# Designing an antibody against a bacterial DUF4143 protein

Our target is a bacterial protein containing a DUF4143 domain. The site we are looking at spans strands, loops and neighbouring helices, with a mixture of charged, polar and hydrophobic side chains.

Here is the target: MNPKKVYCVDNGVVFVTSPSFTRDEGRRLENMVFAELRRRYSEIFYYNENRKECDFIVVRNSVPQLAIQVCYALTAENRKREVDGLLDALSFFKMGHGLILTYNQHDKFSVGDKTIEALPVSEYFKD

And here is our starting antibody Fv: VH: QVQLVQSGAEVKKPGSSVKVSCKASGGSSSSYVIGWVRQAPGQGLEWMGVIQIISGAKDYPQRFQGRVTITADESTATAYMELRSLRSDDTAVYYCARLNTAPLQPNSLDYWGQGTLVTVSS VL: DIQMTQSPSSLSASVGDRVTITCRASDMIGNELNWYQHKPGEAPKLLIYSASSLHTGVPSRFSGSGSGTDFTLTINNLQPEDFATYYCQQTFDDDYSFGGGTKVEIK

This is the structural model for those sequences.
């Protein structure tokens, strides 16, 4: 893989070059998403700032274009954490749209001026 | 609805430079990702590069490296494209256009400026 | 760099005709292909994004198909306002290159 440009910030942004091994379904789904993203994109970052996390930030032409949270299932217990992490990344990268990739859930909603869409991994990558 | 208003036509001599402006309005500032496209007389459309106005993040094709500078002024929501060392074959209409980055409609140029004619002649 | 080859470079057609314009990429681009309409004195207009998705407000007589390297724009029931030049554009790599254009002229 030949990265076009590495986006560098002081804290909480790490270039992602390989999937991690895992025994749980959430991490397996995250690794599947990373594998798909790596086939298309050269600049993929993990966002982690102030205990807020977003699994993937895709940069194209030096412009942040995708902010992706991977979550096997959104539940009442994890929804706030997952959405807050995505919103924090959107604010940091100055983006208006975010994506939550799930096993089988669909949703679309707005928080302030930001739009978040949730859909299954298989539907997003159906090509 | 995003609107893009460009600066007026210019006549330039070979070897000089031109700077075209593109003022964005009508959307959220995070939606102002601006691409530049030109069309020489009798020719097709040519991609020149992109900038996110709010951050200044930008890129150009390698063939324009060294001659083009794309910049932005966040406070006025304005993108600029400067082309240096002008040649007669740089005569073209220069367009700015909004690059849609929504995850399900990515990388389409859905709003366009009116175009700026740049004529390079002795 | 990915080169986009359109054919034909021009065609003549009558109102009501069905016209087909093709675009071939020099390398695989998935579905990252847009179509634009361009009339003299006007800015280009987006017709189709992601190879086959119709942009808001574009008449349903326009359709796009294809994936990989071979793509097609079809105009059914050609109308007087459809006489224009049509461009494909790939957005797969960092140089969002256009095809050479296809001019659709009145017969």
């Amino acid at each position: 893989m030949n990265p076009k440009k590495v986006y560098c910030v002081d804290n909480g942004v790490v270039f992602v070059t390989s999937p991690s091994f895992t025994r749980d379904e959430g991490r397996r789904l995250e690794n599947m998403v990373f594998a798909e993203l790596r086939r298309r994109y050269s600049e993929i970052f993990y966002y982690n700032e102030n205990r807020k996390e977003c699994d993937f930030i895709v940069v194209r032409n030096s412009v942040p274009q995708l902010a992706i949270q991977v979550c096997y299932a959104l539940t009442a217990e994890n929804r706030k954490r997952e959405v807050d992490g995505l919103l924090d990344a959107l604010s940091f990268f100055k983006m208006g749209h975010g994506l939550i990739l799930t096993y089988n859930q669909h949703d679309k909603f707005s928080v302030g001026d930001k739009t978040i869409e949730a859909l299954p991994v298989s539907e997003y990558f159906k090509d | 609805q995003v609107q893009l208003v460009q600066s007026g036509a210019e006549v330039k001599k070979p070897g000089s430079s031109v700077k075209v402006s593109c003022k964005a309005s009508g959307g959220s500032s995070s939606s102002y990702v601006i691409g530049w496209v030109r069309q020489a007389p009798g020719q097709g459309l040519e991609w020149m590069g992109v900038i996110q106005i709010i951050s200044g993040a930008k890129d150009y094709p390698q063939r324009f490296q060294g001659r083009v500078t794309i910049t932005a002024d966040e406070s006025t929501a304005t993108a600029y494209m400067e082309l240096r060392s002008l040649r007669s074959d740089d005569t073209a209409v220069y367009y700015c256009a909004r690059l849609n980055t929504a995850p399900l409609q990515p990388n389409s140029l859905d709003y366009w400026g009116q175009g700026t004619l740049v004529t390079v002649s002795s | 760099d990915i080169q986009m080859t359109q054919s034909p470079s021009s065609l003549s057609a009558s109102v009501g005709d069905r016209v087909t314009i093709t675009c071939r990429a020099s390398d695989m681009i998935g579905n990252e292909l847009n179509w634009y309409q361009h009339k003299p004195g006007e800015a280009p207009k987006l017709l189709i994004y992601s190879a086959s998705s119709l942009h808001t407000g574009v008449p349903s007589r326009f359709s796009g198909s294809g994936s990989g390297t071979d793509f097609t724009l079809t105009i059914n029931n050609l109308q007087p306002e459809d006489f224009a030049t049509y461009y494909c554009q790939q957005t797969f790599d960092d140089d969002y290159s256009f095809g050479g254009g296809t001019k659709v002229e009145i017969k």

Every structure and binding outcome here is a prediction, with no experimental measurement behind it. H: and L: mark the antibody's heavy and light chains, each numbered sequentially, and unprefixed residues belong to the target. We compare each variant with the working design, the best so far.

## H:S55D

The H:S55D variant's predicted affinity falls sharply. H:Ser55, in CDR-H2, only grazes Lys94. You might expect aspartate to pair with that lysine, but no reliable pose emerges, and the contacts don't tell us why.

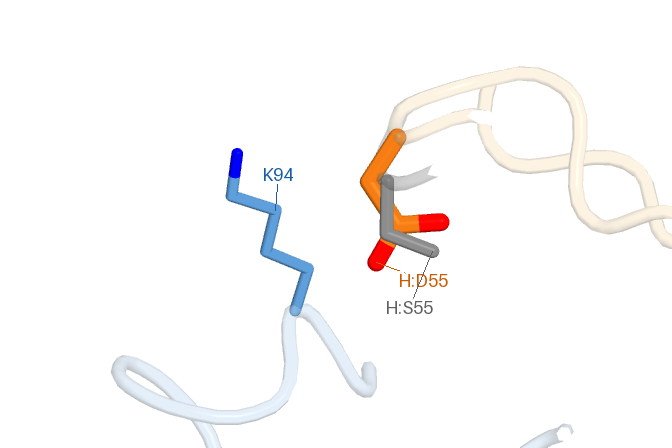
Here is H:S55D beside Lys94, with the old side chain gray, the new one orange and the target blue. Here and below, any dashes link polar atoms that lie close in one sampled model; the discussion ignores those that don't recur across predictions.

## L:Y96W

On this prediction, L:Y96W would leave binding about the same. In CDR-L3, tyrosine packs against Asn61 and hydrogen-bonds to it. Tryptophan just brushes Arg60 and Asn61, and H:Val50 loses its Asn61 contact. Those losses cost surprisingly little, but we keep tyrosine.

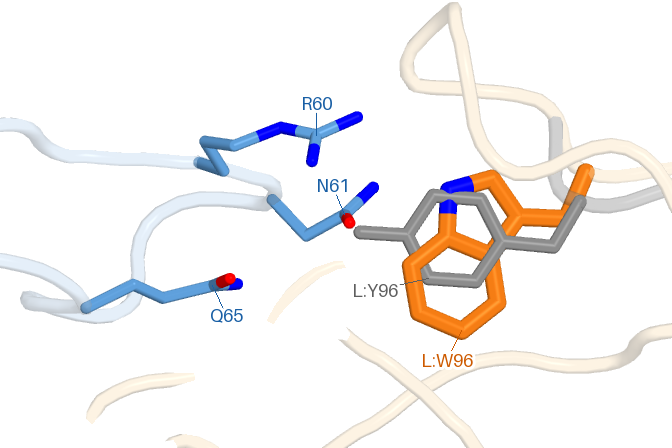
We see L:Y96W with Arg60, Asn61 and Gln65.

## H:P103Y

The short version for H:P103Y: likely much worse binding. This CDR-H3 proline nestles against Leu66, His97 and Leu99, whereas the tyrosine variant has no dependable pose. Proline probably offers both a compact hydrophobic surface and a restrained loop.

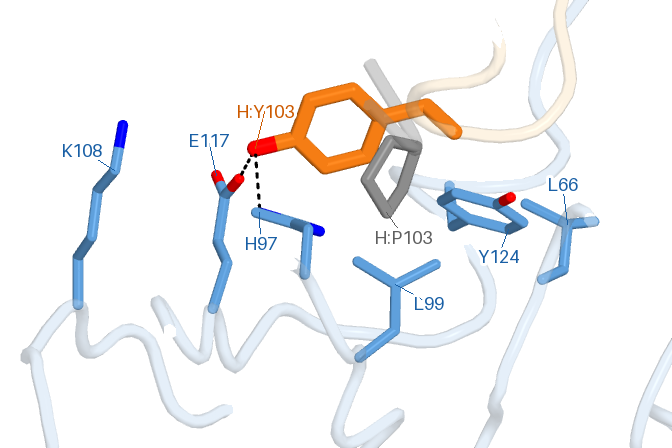
This view shows H:P103Y among residues including Leu66, His97 and Leu99.

## H:S30R

Swapped into the working design, H:S30R impairs predicted binding. The small CDR-H1 serine rests against Met95. With arginine the arrangement becomes uncertain, perhaps because a long, charged side chain fits poorly there.

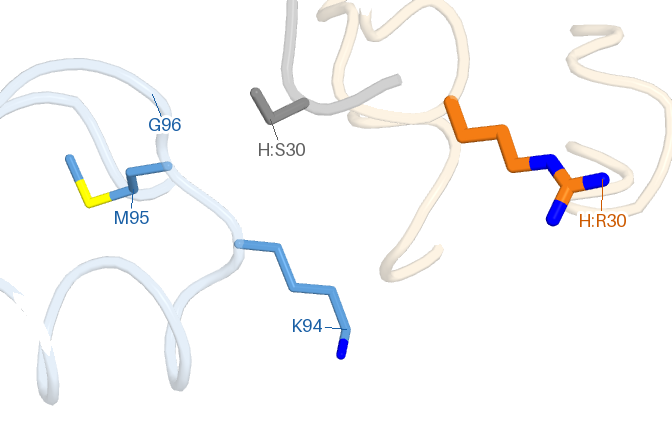
H:S30R is overlaid on the earlier design's pose, near Lys94, Met95 and Gly96.

## H:A102P/L:D94Y

The H:A102P/L:D94Y variant, set against the working design, is predicted to be a far weaker binder. H:Ala102 in CDR-H3 touches His97, and L:Asp94 in CDR-L3 touches Asn61. Neither replacement can be placed reliably, and we cannot divide the blame between them.

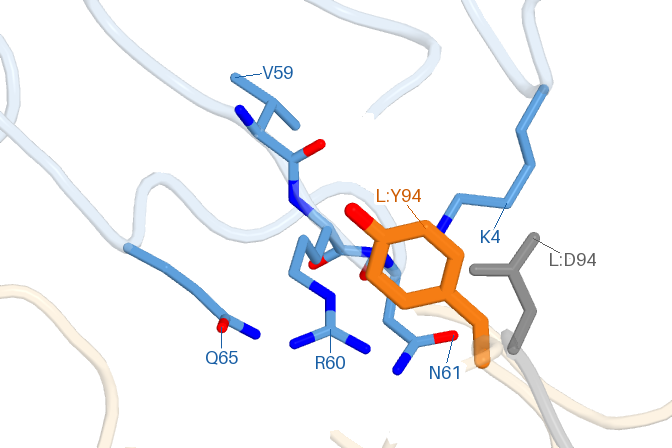
L:D94Y is overlaid on the earlier design's pose, with Arg60 and Asn61 among its neighbours.

## L:F92Y

The L:F92Y variant's predicted affinity rises greatly. Phenylalanine in this CDR-L3 position makes a backbone hydrogen bond to Arg60. Tyrosine keeps it, adds another to Arg40, and packs against Arg40 too. Elsewhere, L:Asp94 forms a salt bridge with Arg60, L:Tyr96 leans on Arg60, and H:Gln52 bonds to the Phe93 backbone.

Notice that these bonds from L:Tyr92 use its backbone. The added hydroxyl may help indirectly, by settling the loop against the arginines. This becomes our working design.

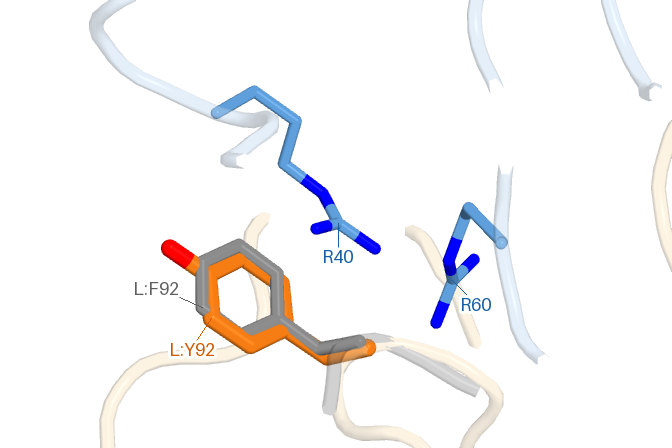
Here is L:F92Y beside Arg40 and Arg60.

## H:K58T

On this prediction, H:K58T would make binding much weaker. H:Lys58, in CDR-H2, bonds to Ser62 through its backbone. Threonine could in principle do likewise, yet it yields no convincing pose, so that contact doesn't explain the loss.

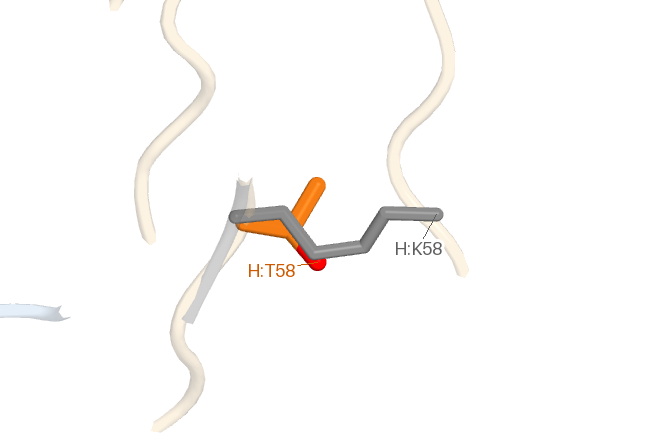
H:K58T appears alone, with no target residue close enough to draw.

## H:S55I

The short version for H:S55I: likely no real change in binding. Where serine skims Lys94, isoleucine packs against both Pro64 and Lys94. H:Ser28 gains a hydrogen bond to Asp113, and H:Ala57 meets Val63. However, the bonds from H:Gln52 to Phe93 and from L:Tyr96 to Gln65 disappear. Gains and losses seem to cancel, and serine stays.

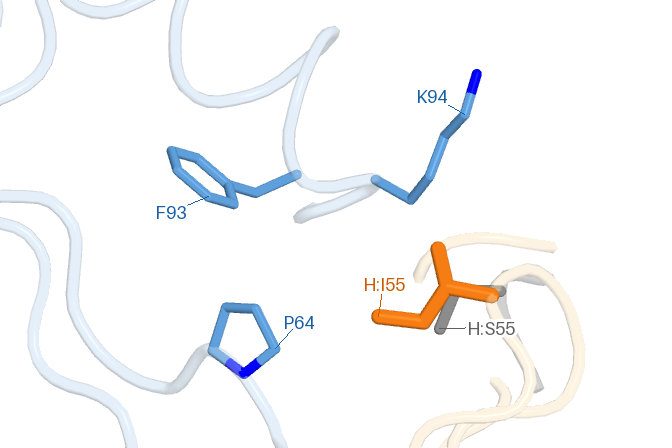
We see H:S55I with Pro64, Phe93 and Lys94.

## H:V33I/L:N31S

Swapped into the working design, H:V33I/L:N31S boosts predicted binding. In CDR-H1, isoleucine keeps valine's contact with Val63, while in CDR-L1, serine is as marginal to Asp127 as asparagine is. H:Thr101 now packs against Gln65, although the same two bonds to Phe93 and Gln65 drop out.

An extra carbon may improve the hydrophobic fit at Val63, but we cannot credit either substitution alone. Both go forward.

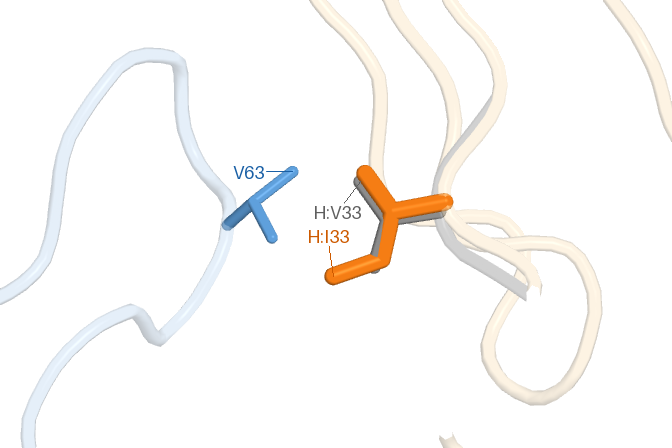
This view shows H:V33I next to Val63.

## H:N107M

The H:N107M variant, set against the working design, is expected to bind far more weakly. The CDR-H3 asparagine hydrogen-bonds to Gln65, and the methionine variant has no well-defined pose. Losing an amide that can pair with glutamine is a plausible cause.

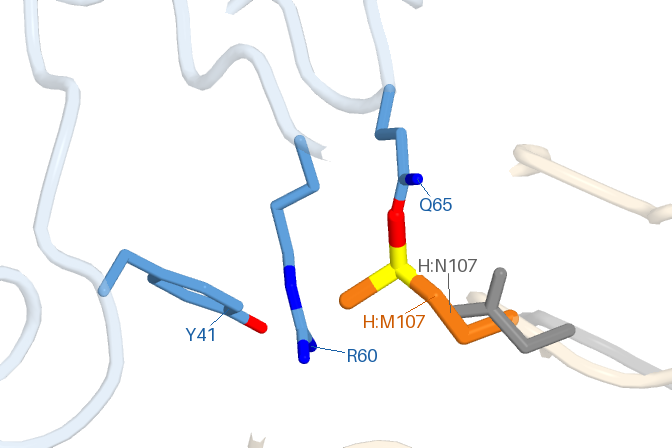
Here is H:N107M with Tyr41, Arg60 and Gln65.

## H:I33Y/H:K58R

The H:I33Y/H:K58R variant's predicted affinity drops steeply. Tyrosine retains the Val63 contact and bonds to the Pro64 backbone. Arginine loses the Ser62 bond and only grazes Asn61, Ser62 and Val63. H:Gln52 leaves Val63, while H:Ala57 reaches it and H:Leu104 reaches Leu119. Either substitution could be responsible, and we take neither.

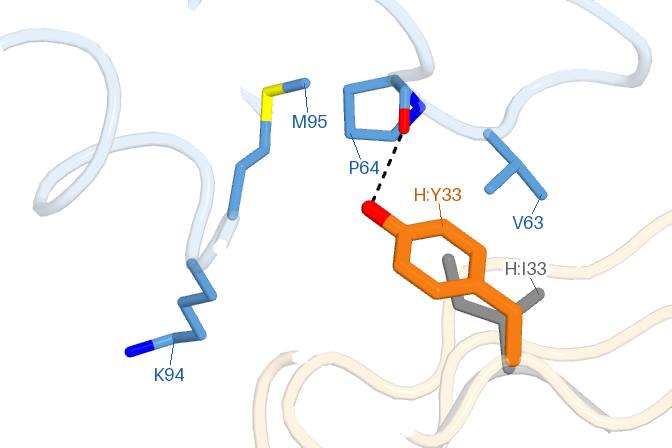
We see H:I33Y among Val63, Pro64, Lys94 and Met95.

## H:I54P

On this prediction, H:I54P would make binding weaker. Both residues pack against Lys94 from CDR-H2. With proline, H:Ser31 and H:Gln52 bond to the backbones of Lys94 and Phe93 respectively, and H:Ala57 meets Val63. But H:Ser30 leaves Met95, and H:Asn107 loses its Gln65 bond. Proline's rigid backbone may shift the fit at the expense of other loops.

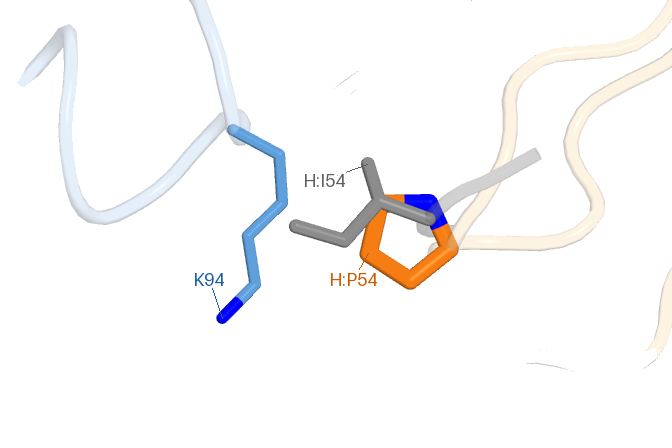
This view shows H:I54P beside Lys94.

## L:D94M

The short version for L:D94M: likely far worse binding. Aspartate here packs against Asn61 and forms a salt bridge with Arg60, while methionine gives no trustworthy pose. A short acidic side chain probably suits this arginine-bearing surface better.

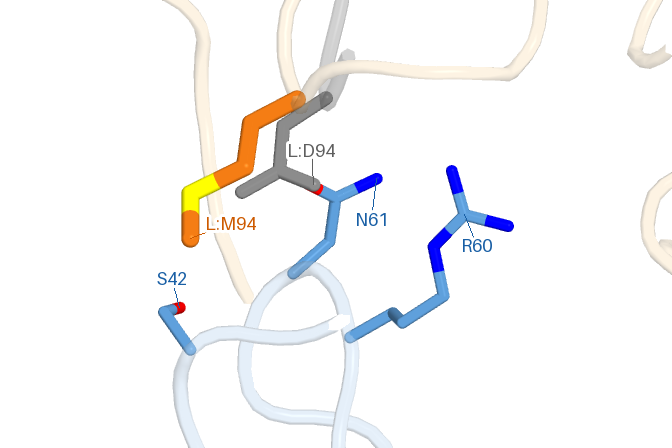
Here is L:D94M with Ser42, Arg60 and Asn61.

## H:P103K/H:N107T

Swapped into the working design, H:P103K/H:N107T severely impairs predicted binding. We give up both the proline against Leu66, His97 and Leu99 and the amide bonded to Gln65, and the pose becomes uncertain. A charge may be unwelcome beside those leucines, but the two effects cannot be separated.

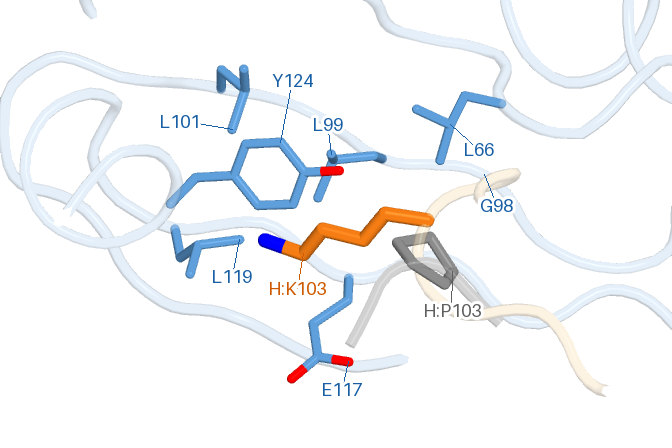
H:P103K is overlaid on the earlier design's pose, among residues including Leu66, Leu99 and Glu117.

## H:I54A

The H:I54A variant, set against the working design, is predicted to be a stronger binder. Alanine still touches Lys94, as isoleucine does, and the bonds from H:Gln52 to the Phe93 backbone and from L:Tyr96 to Gln65 return. Less bulk may let the loop settle without proline's constraint, and this time the H:Asn107 bond survives. We carry alanine forward.

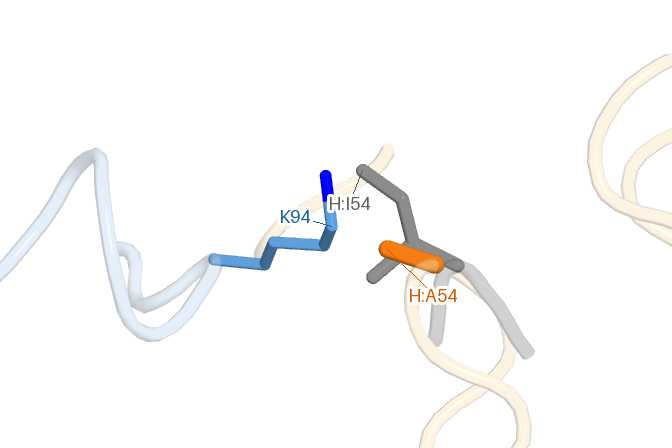
We see H:I54A next to Lys94.

## L:D94H

The L:D94H variant's predicted affinity decreases markedly. Aspartate's packing against Asn61 gives way to a backbone hydrogen bond, and L:Tyr96 also packs there. However, L:Glu32 loses its salt bridge with Arg40, and H:Ser28 and H:Ser30 leave Asp113 and Met95. As with methionine, removing the small acid seems to unsettle the wider interface.

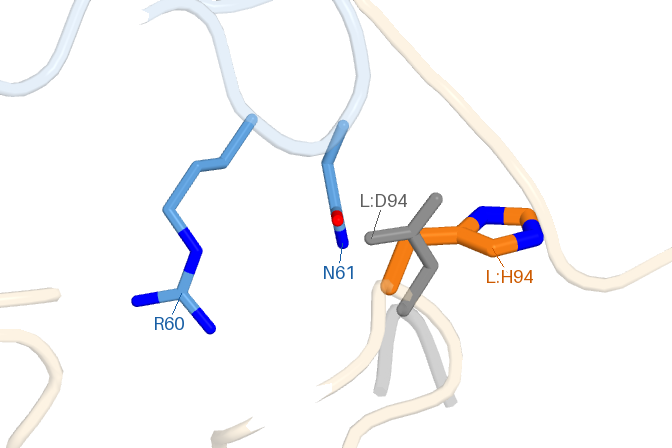
This view shows L:D94H with Arg60 and Asn61.

## H:N107I

On this prediction, H:N107I would make binding far weaker. Asparagine's bond to Gln65 is replaced by glancing contact with Arg60 and Gln65. Like methionine, isoleucine lacks the amide, which supports the idea that this polar pairing matters.

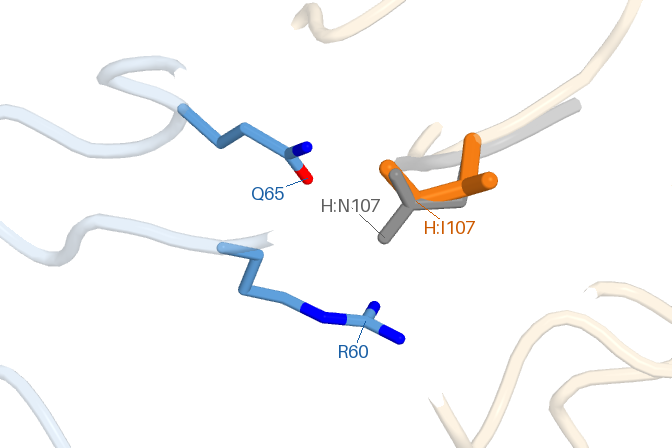
Here is H:N107I beside Arg60 and Gln65.

## What this target wants

Our best design combines L:F92Y, H:V33I/L:N31S and H:I54A. It has a confidently modelled interface and is predicted to bind far better than the starting antibody.

Here is its sequence: VH: QVQLVQSGAEVKKPGSSVKVSCKASGGSSSSYIIGWVRQAPGQGLEWMGVIQIASGAKDYPQRFQGRVTITADESTATAYMELRSLRSDDTAVYYCARLNTAPLQPNSLDYWGQGTLVTVSS VL: DIQMTQSPSSLSASVGDRVTITCRASDMIGSELNWYQHKPGEAPKLLIYSASSLHTGVPSRFSGSGSGTDFTLTINNLQPEDFATYYCQQTYDDDYSFGGGTKVEIK

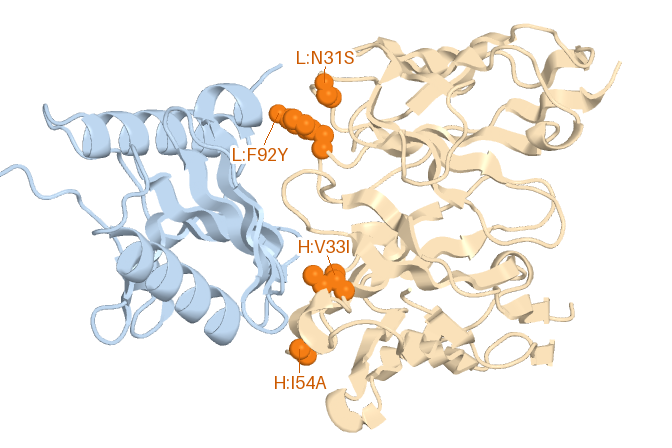
The final complex shows the target in pale blue, the binder in pale orange and the changed side chains as orange spheres.

So what do the predictions favor? Facing Arg40 and Arg60, they favor acidic side chains and backbone hydrogen bonds. L:Glu32 forms salt bridges with both arginines, and L:Thr91, L:Tyr92 and L:Asp93 supply the backbone bonds. Tyrosine at L:92 gives the largest predicted gain, and L:94, beside Asn61, prefers aspartate to every replacement tried.

In CDR-H3, they favor compact proline at H:103 against Leu66, His97 and Leu99, and asparagine at H:107 for Gln65. Nearby, H:Leu104 packs against Glu117 and Tyr124. Around Val63 and Lys94, they favor modest nonpolar side chains: alanine at H:54 and, less certainly, isoleucine at H:33. H:Gln52 bonds to the target's backbone alongside them.

They argue against bulk at H:103, hydrophobic replacements at H:107, proline at H:54, aspartate at H:55, arginine at H:30 and threonine at H:58. Tryptophan at L:96 and isoleucine at H:55 are tolerated but bring no predicted benefit, so judge any added contact by what happens across the whole interface.